# Changing a nanobody's interface with peptidyl-tRNA hydrolase

An aspartate projects from a helix of the target, peptidyl-tRNA hydrolase from Oppiella nova, at a spot where the nanobody's CDR2 and CDR3 loops both reach it. The binding site spreads from this helix across neighbouring strands to another helix.

Target sequence: MTKNLVQYIVVRGDLKWPTGALIGNACHASVAAIVKHMSTDPETQEYVSQLDSMTKVVLKADSADILQDVCHRLDQNSVKYYLWREQPEDIITCVATTPKPRDLLKPLLSHLKLFK

Starting nanobody: EVQLVESGGGLVQPGGSLRLSCAASGRTSSLNTMAWFRQAPGQEREFVAGIVLFTGKTLYADSVRGRFTNSRDNSKNTLYLQMNSLRAEDTAVYYCAADYQGTYAELQDIGQYKYWGQGTLVTVSS

Backbone model:
Amino acid sequence: MTKNLVQYIVVRGDLKWPTGALIGNACHASVAAIVKHMSTDPETQEYVSQLDSMTKVVLKADSADILQDVCHRLDQNSVKYYLWREQPEDIITCVATTPKPRDLLKPLLSHLKLFK
Amino acid sequence: EVQLVESGGGLVQPGGSLRLSCAASGRTSSLNTMAWFRQAPGQEREFVAGIVLFTGKTLYADSVRGRFTNSRDNSKNTLYLQMNSLRAEDTAVYYCAADYQGTYAELQDIGQYKYWGQGTLVTVSS
């Protein structure tokens, strides 16, 4: 029985950084969210057990304030996530949720656009 | 590293109030969760109140909800616990805890926190 598990990653779109740096930061947050919760979170365990189907949704936050609002929405709904703070700049660049059913995460984050 | 030092404990009568402080020093700019735990004699350490610093979201144990208030100053280096309407059951050593990560869903989890203070004693007695 396949759950529609998805990891949402919200990346700052207002940084004037190379595309590769933004992608690297998203990868950092994604891996960290998984590794931190692997031993205790059944949905995280299920998500990584199916290596061929680890769906992600990457969204854009056009400011630090928008990223903070995202985290506030996740906190209000008891969703776990990982904040990635990039060095040496010492700024939070993105957030990755733990894997959750799309129907739970999408309503929380549907006000943001895909990072294109 | 982060060091945490609690203060403000003491002896107070039932119904009274106290304000605890937790001063953080060291690499404090990256902290994301802070919490108060307490331990009464012969009991395990239990969650009292916690806050996600990035979002400001707070959580209180049911036993203290409405009586205790968690807050932080604008410098983000000190966490306060205002304790009102104190009861004998609130007698305990109060510990401050902190971590670089954590979310609202993890605030009650004692294993979430890497950094701990030495504690401050609160005694509620007539």
């Amino acid at each position: 029985m396949t759950k529609n598990l998805v990891q949402y990653i919200v990346v700052r779109g207002d940084l004037k950084w190379p595309t590769g740096a933004l992608i690297g930061n998203a990868c950092h947050a994604s891996v960290a969210a998984i590794v931190k919760h692997m031993s205790t979170d059944p949905e995280t365990q299920e998500y990584v057990s199916q290596l061929d189907s680890m769906t992600k949704v990457v969204l854009k936050a056009d400011s630090a304030d928008i990223l903070q609002d995202v985290c506030h929405r996740l906190d209000q709904n008891s969703v776990k996530y990982y904040l990635w703070r990039e060095q040496p700049e010492d700024i939070i660049t993105c957030v990755a949720t733990t894997p959750k059913p799309r129907d739970l995460l999408k309503p929380l984050l549907s006000h943001l656009k895909l990072f294109k | 590293e982060v060091q945490l030092v609690e203060s403000g404990g003491g002896l107070v009568q039932p119904g009274g109030s106290l304000r605890l402080s937790c001063a953080a020093s060291g690499r404090t700019s990256s902290l994301n969760t802070m919490a108060w735990f307490r331990q009464a004699p012969g009991q395990e350490r239990e969650f009292v109140a916690g806050i996600v610093l990035f979002t400001g979201k707070t959580l209180y144990a049911d036993s203290v909800r409405g009586r205790f208030t968690n807050s932080r100053d604008n410098s983000k280096n000190t966490l306060y616990l205002q304790m009102n309407s104190l009861r004998a059951e609130d007698t305990a050593v109060y510990y401050c805890a902190a971590d670089y990560q954590g979310t609202y869903a993890e605030l009650q989890d004692i294993g979430q926190y890497k950094y701990w203070g030495q504690g401050t004693l609160v005694t509620v007695s007539s």

Numbering runs sequentially along each chain and follows no antibody scheme. All structures here are computer models, and all effects on binding are predicted from them rather than measured.

The aspartate is target D75, and it starts out hydrogen-bonded to binder T55 and the backbone of binder Y104. Binder F54 lies against target Q68, C71, L83 and I92, while binder E106 forms a salt bridge with target K36. Each round changes the reference, meaning the best design so far, and is judged against it.

Round 1. The predicted binding call for N32->V + Y104->H is a large loss. In the reference, binder N32 in CDR1 only grazes target L83, while binder Y104 rests against target D75. The variant has no reliable modelled placement, so its contacts are unknown and neither change can be blamed alone. Both are dropped.

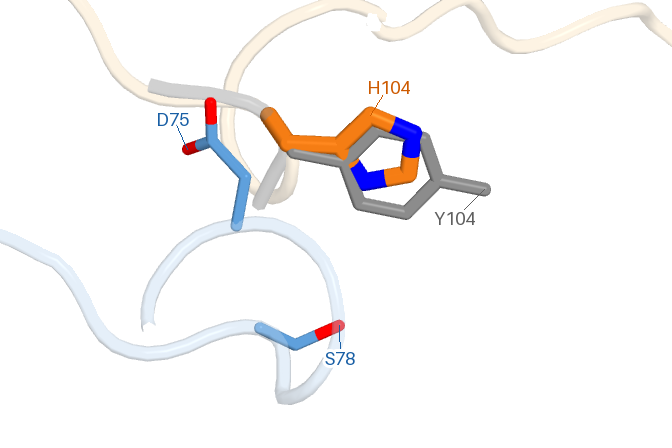
Y104->H overlaid on the reference pose near target D75 and S78, with the old side chain gray, the new one orange and target residues blue. Dashes in these pictures mark polar contacts in a single prediction; the text counts only contacts that most of the models share.

Round 2. Once F54->L is introduced, the modelled interaction weakens sharply. The binder's phenylalanine reaches a largely nonpolar patch that includes target C71, L83 and I92. Leucine is smaller and may cover too little of it in this design, though there is no dependable pose to confirm that. The starting design remains the reference.

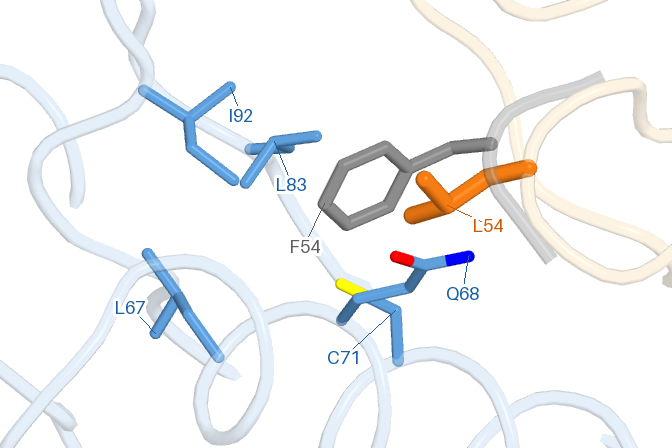
F54->L beside target L67, Q68, C71, L83 and I92.

Round 3. Computed for N32->Q: essentially unaltered binding. Glutamine carries the same amide one carbon farther out, and it brushes target Y81 as well as L83. These touches remain faint, which fits the neutral result, and the change is not kept.

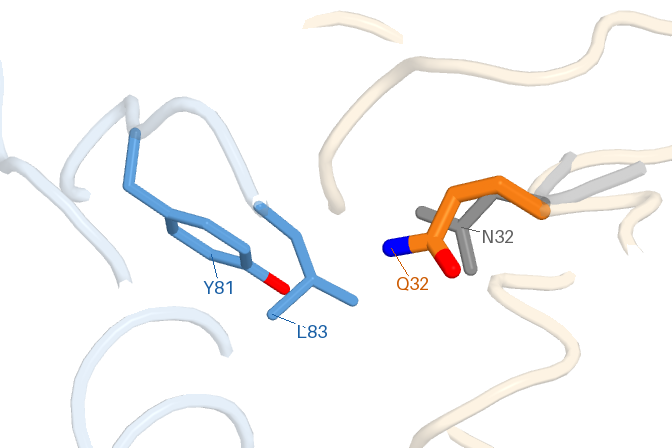
N32->Q beside target Y81 and L83.

Round 4. In the N32->Y + F54->L variant, the binder's predicted hold is stronger, and this becomes the reference. Binder Y32 hydrogen-bonds to target Y81 and lies against Y81 and L83. Binder L54 still touches target Q68 and C71 but gives up L83, I92 and the backbone bond to Q68. Binder Q101 also moves its hydrogen bond from the backbone of target L83 to Y82. Since F54->L alone does so badly, the tyrosine evidently compensates, perhaps by taking over contact with the strand that position 54 leaves.

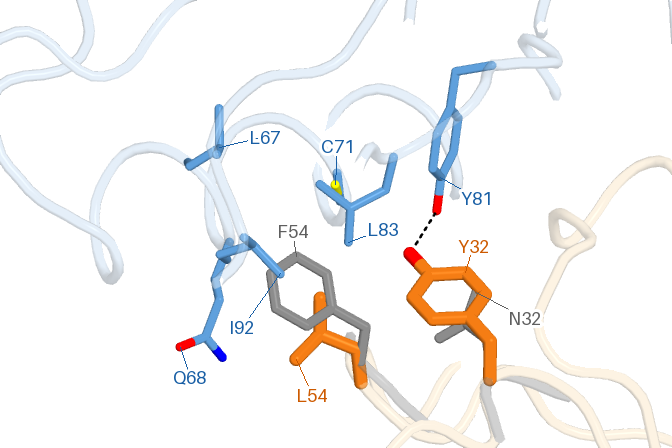
N32->Y + F54->L among target L67, Q68, C71, Y81, L83 and I92.

Round 5. The predicted affinity with T103->S exceeds that of the reference, so the change is carried forward. Threonine at this CDR3 position touches target K80 and Y81, whereas serine touches only Y81. Binder Q101 trades its bond to target Y82 for the earlier one to the L83 backbone. Removing a methyl group may let the loop settle more comfortably along the strand.

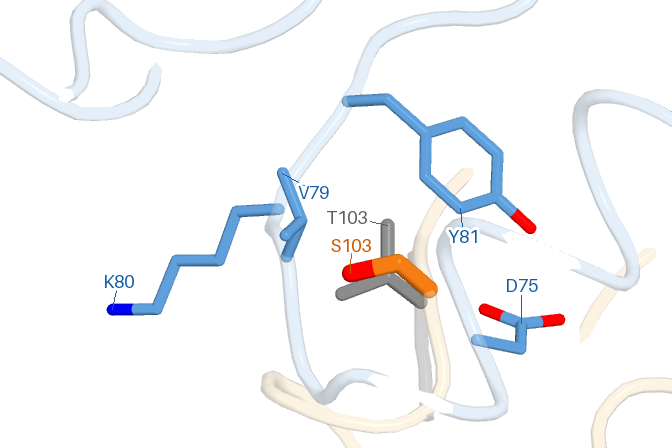
T103->S near target D75, V79, K80 and Y81.

Round 6. For S103->Y, the computed binding call is a heavy loss. Binder S103 sits directly against target Y81, and the tyrosine variant cannot be placed with confidence. Together with the preference for serine over threonine, this suggests there is little spare room here. Serine stays.

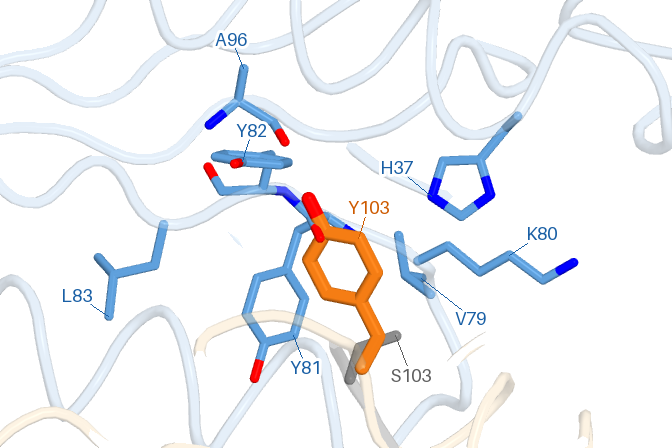
S103->Y overlaid on the reference pose, with target residues including H37, K80, Y81 and Y82.

Round 7. Once Y32->P + E106->Y is introduced, the predicted interaction becomes far weaker. Proline removes the side chain that engages target Y81 and L83. Tyrosine removes the charge of binder E106, which pairs with target K36, hydrogen-bonds to H37 and lies against K80. Either could be costly, but the changes come together and yield no trustworthy pose. The reference stands.

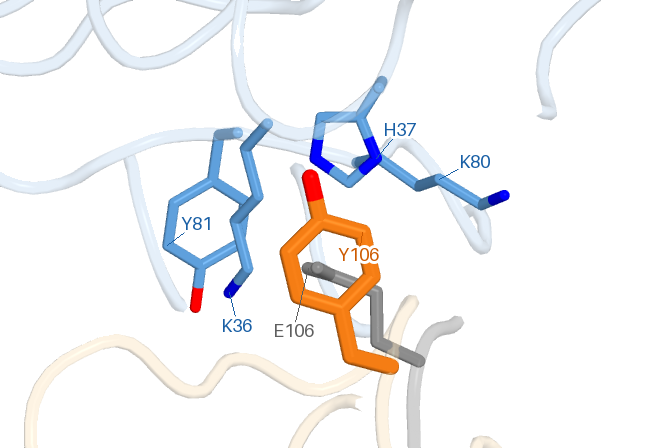
E106->Y overlaid on the reference pose near target K36, H37, K80 and Y81.

Round 8. Computed for Y104->L: weaker binding, so tyrosine is retained. Leucine still touches target D75 and preserves the backbone hydrogen bond to it. Elsewhere, binder K57 loses contact with D75 and binder S30 gains a hydrogen bond to target D90. These contacts do not clearly explain the loss, although the aromatic ring may help hold CDR3 in shape.

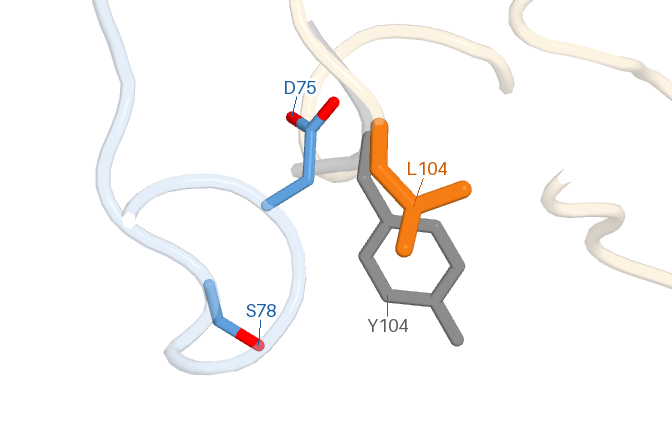
Y104->L beside target D75 and S78.

Round 9. In the Y32->Q variant, the binder's modelled hold is about the same. Glutamine keeps the hydrogen bond to target Y81 without the ring's packing against Y81 and L83, and binder L54 regains a contact with target C71 that the current reference lacks. An aromatic ring therefore seems dispensable at position 32 in this background. With no clear gain, Y32 stays.

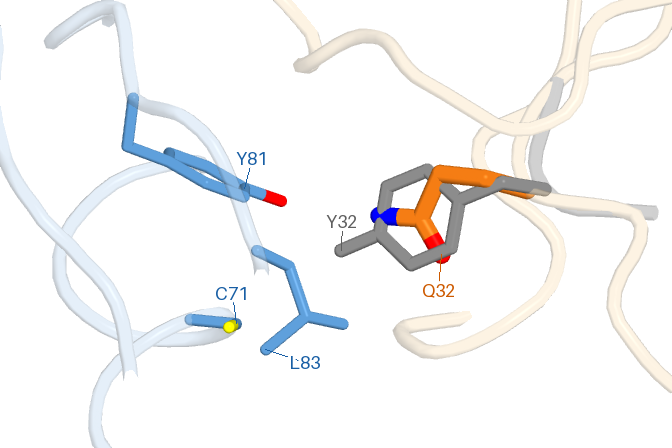
Y32->Q near target C71, Y81 and L83.

Round 10. The expected affinity with S30->E + E106->D trails far behind that of the reference, and neither change is kept. Binder S30 touches target R85, so glutamate looks like a reasonable partner, yet no reliable arrangement emerges. Aspartate at binder position 106 keeps the charge but may be too short to reach target K36 and H37. The larger side chain at position 30 could equally be responsible.

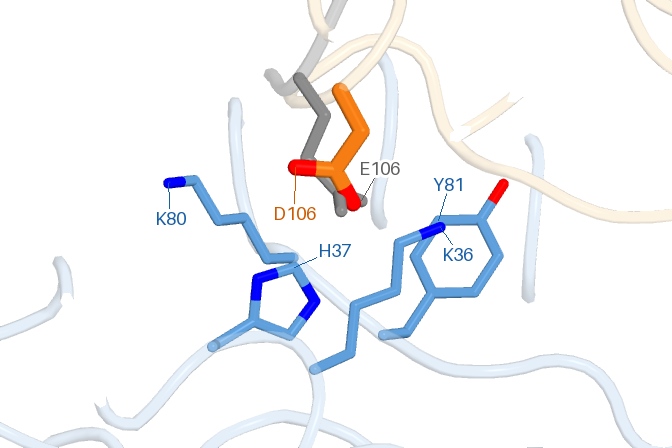
E106->D near target K36, H37, K80 and Y81.

Round 11. The predicted call for L54->T + S103->N is a large loss of binding. In the reference, binder L54 touches target Q68 and bonds to it through the backbone, while binder S103 meets target Y81. Threonine offers less nonpolar reach than leucine, and asparagine adds bulk where space appears tight. The variant's placement is too uncertain to test either idea, and both changes are discarded.

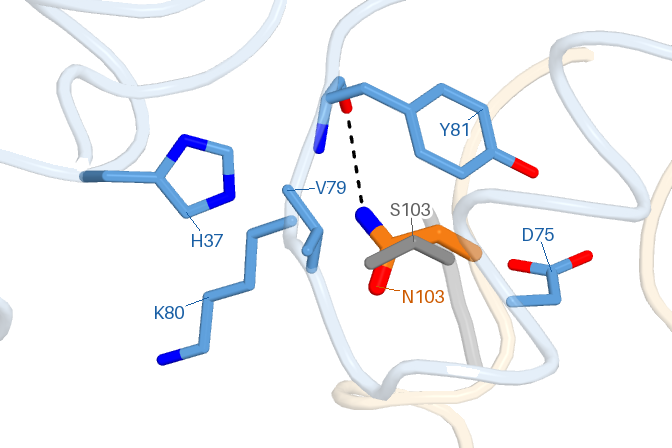
S103->N among target H37, D75, V79, K80 and Y81.

Round 12. With A105->K introduced, the computed interaction weakens greatly. Binder A105 tucks its methyl group against target S78 and K80, in a loop. Lysine brings a long, positive side chain next to that target lysine, so crowding and repulsion are both plausible, though no convincing pose is available to show them. Alanine stays.

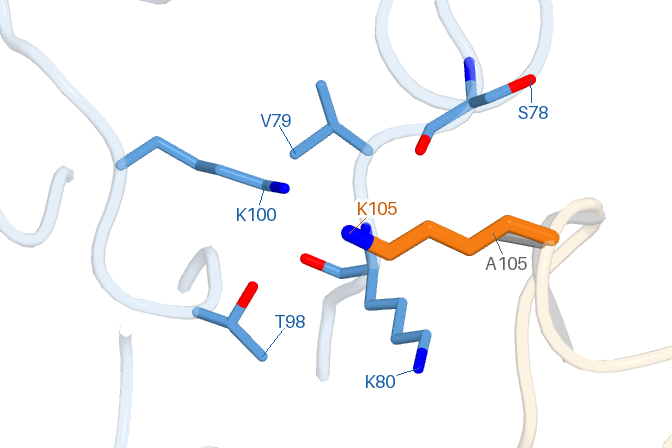
A105->K overlaid on the reference pose near target S78, V79, K80, T98 and K100.

Round 13. Computed for K57->S: tighter binding, making this variant the reference. Binder K57 in CDR2 lies against target D75 and Q76 but forms no salt bridge with the aspartate. Serine gives up Q76, stays against D75 and hydrogen-bonds to it. A short, well-placed hydroxyl apparently serves this carboxylate better than a flexible opposite charge.

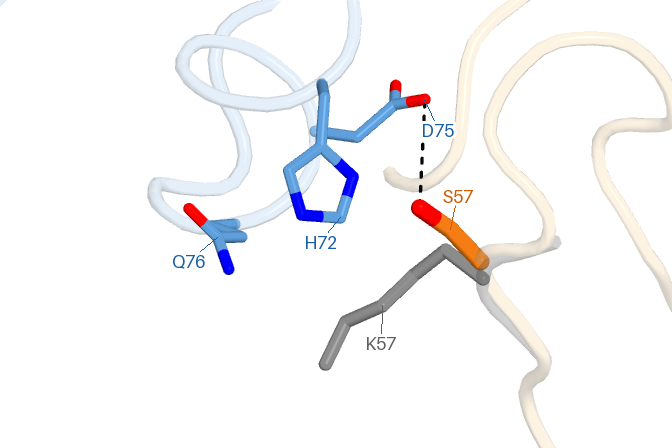
K57->S beside target H72, D75 and Q76.

Round 14. In the Y32->Q + Y100->P variant, the predicted hold is roughly unchanged, and the reference is kept. This time binder Q32 only skims target Y81 and L83, so even the hydrogen bond to Y81 appears optional. Binder L54 picks up target C71, and binder S30 leaves target R85. Binder position 100 makes no lasting target contact as either residue, which may be why proline is tolerated.

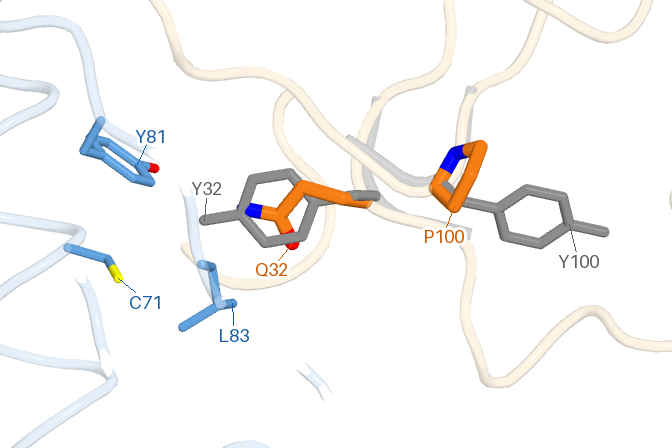
Y32->Q + Y100->P with target C71, Y81 and L83.

Round 15. The modelled affinity with V52->Y + T55->Y falls far below that of the reference, so both are dropped. Binder V52 only grazes target D75 and Y81, whereas Y52 hydrogen-bonds to Y81. Binder Y55 keeps target H72 and the bond to D75 but loses C71. Binder Y32 shifts from target Y81 to R85 and a bond with the L83 backbone, binder L54 loses its backbone bond to target Q68, and binder S30 bonds to target D90. The added rings seem to displace their neighbours at a cost the new bonds do not repay.

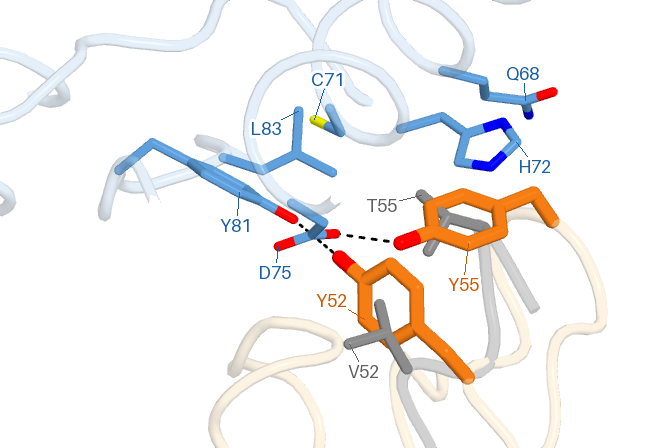
V52->Y + T55->Y among target Q68, C71, H72, D75, Y81 and L83.

The best design overall comes from round 13 and carries N32->Y + F54->L + K57->S + T103->S. It is predicted to bind far better than the starting nanobody, and its interface is modelled with confidence.

Final nanobody: EVQLVESGGGLVQPGGSLRLSCAASGRTSSLYTMAWFRQAPGQEREFVAGIVLLTGSTLYADSVRGRFTNSRDNSKNTLYLQMNSLRAEDTAVYYCAADYQGSYAELQDIGQYKYWGQGTLVTVSS

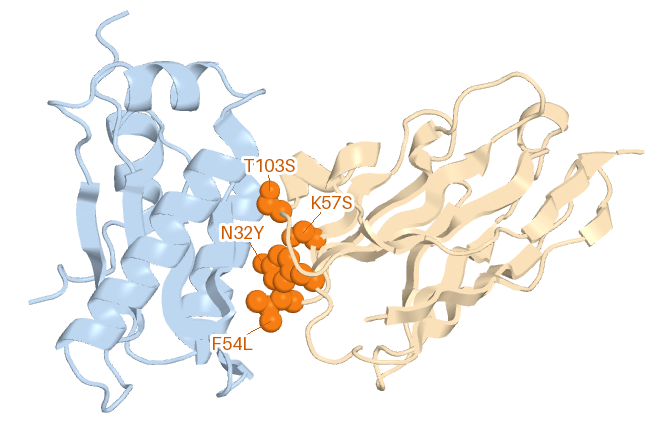
The whole final complex, with the target pale blue, the binder pale orange and side chains that differ from the start as orange spheres.

The predictions favor a binder that surrounds target D75 with hydrogen bonds, here from the small hydroxyl side chains of binder T55 and S57 and from the backbone at 104, where tyrosine does better than leucine. Along target S78 to L83, they favor small residues at binder positions 103 and 105, with binder Q101 bonding to the strand's backbone. The best design also keeps binder E106 against target K36 and H37, supported by binder Q112 at K36, although neither binder residue is tested alone.

Binder positions 32 and 54 are best chosen together. Leucine at 54 fares poorly with asparagine at 32 but well with tyrosine, and glutamine can stand in for that tyrosine in later designs. The predictions argue against bulk at 103, lysine at 105 and paired tyrosines at 52 and 55, and more tentatively against replacing E106.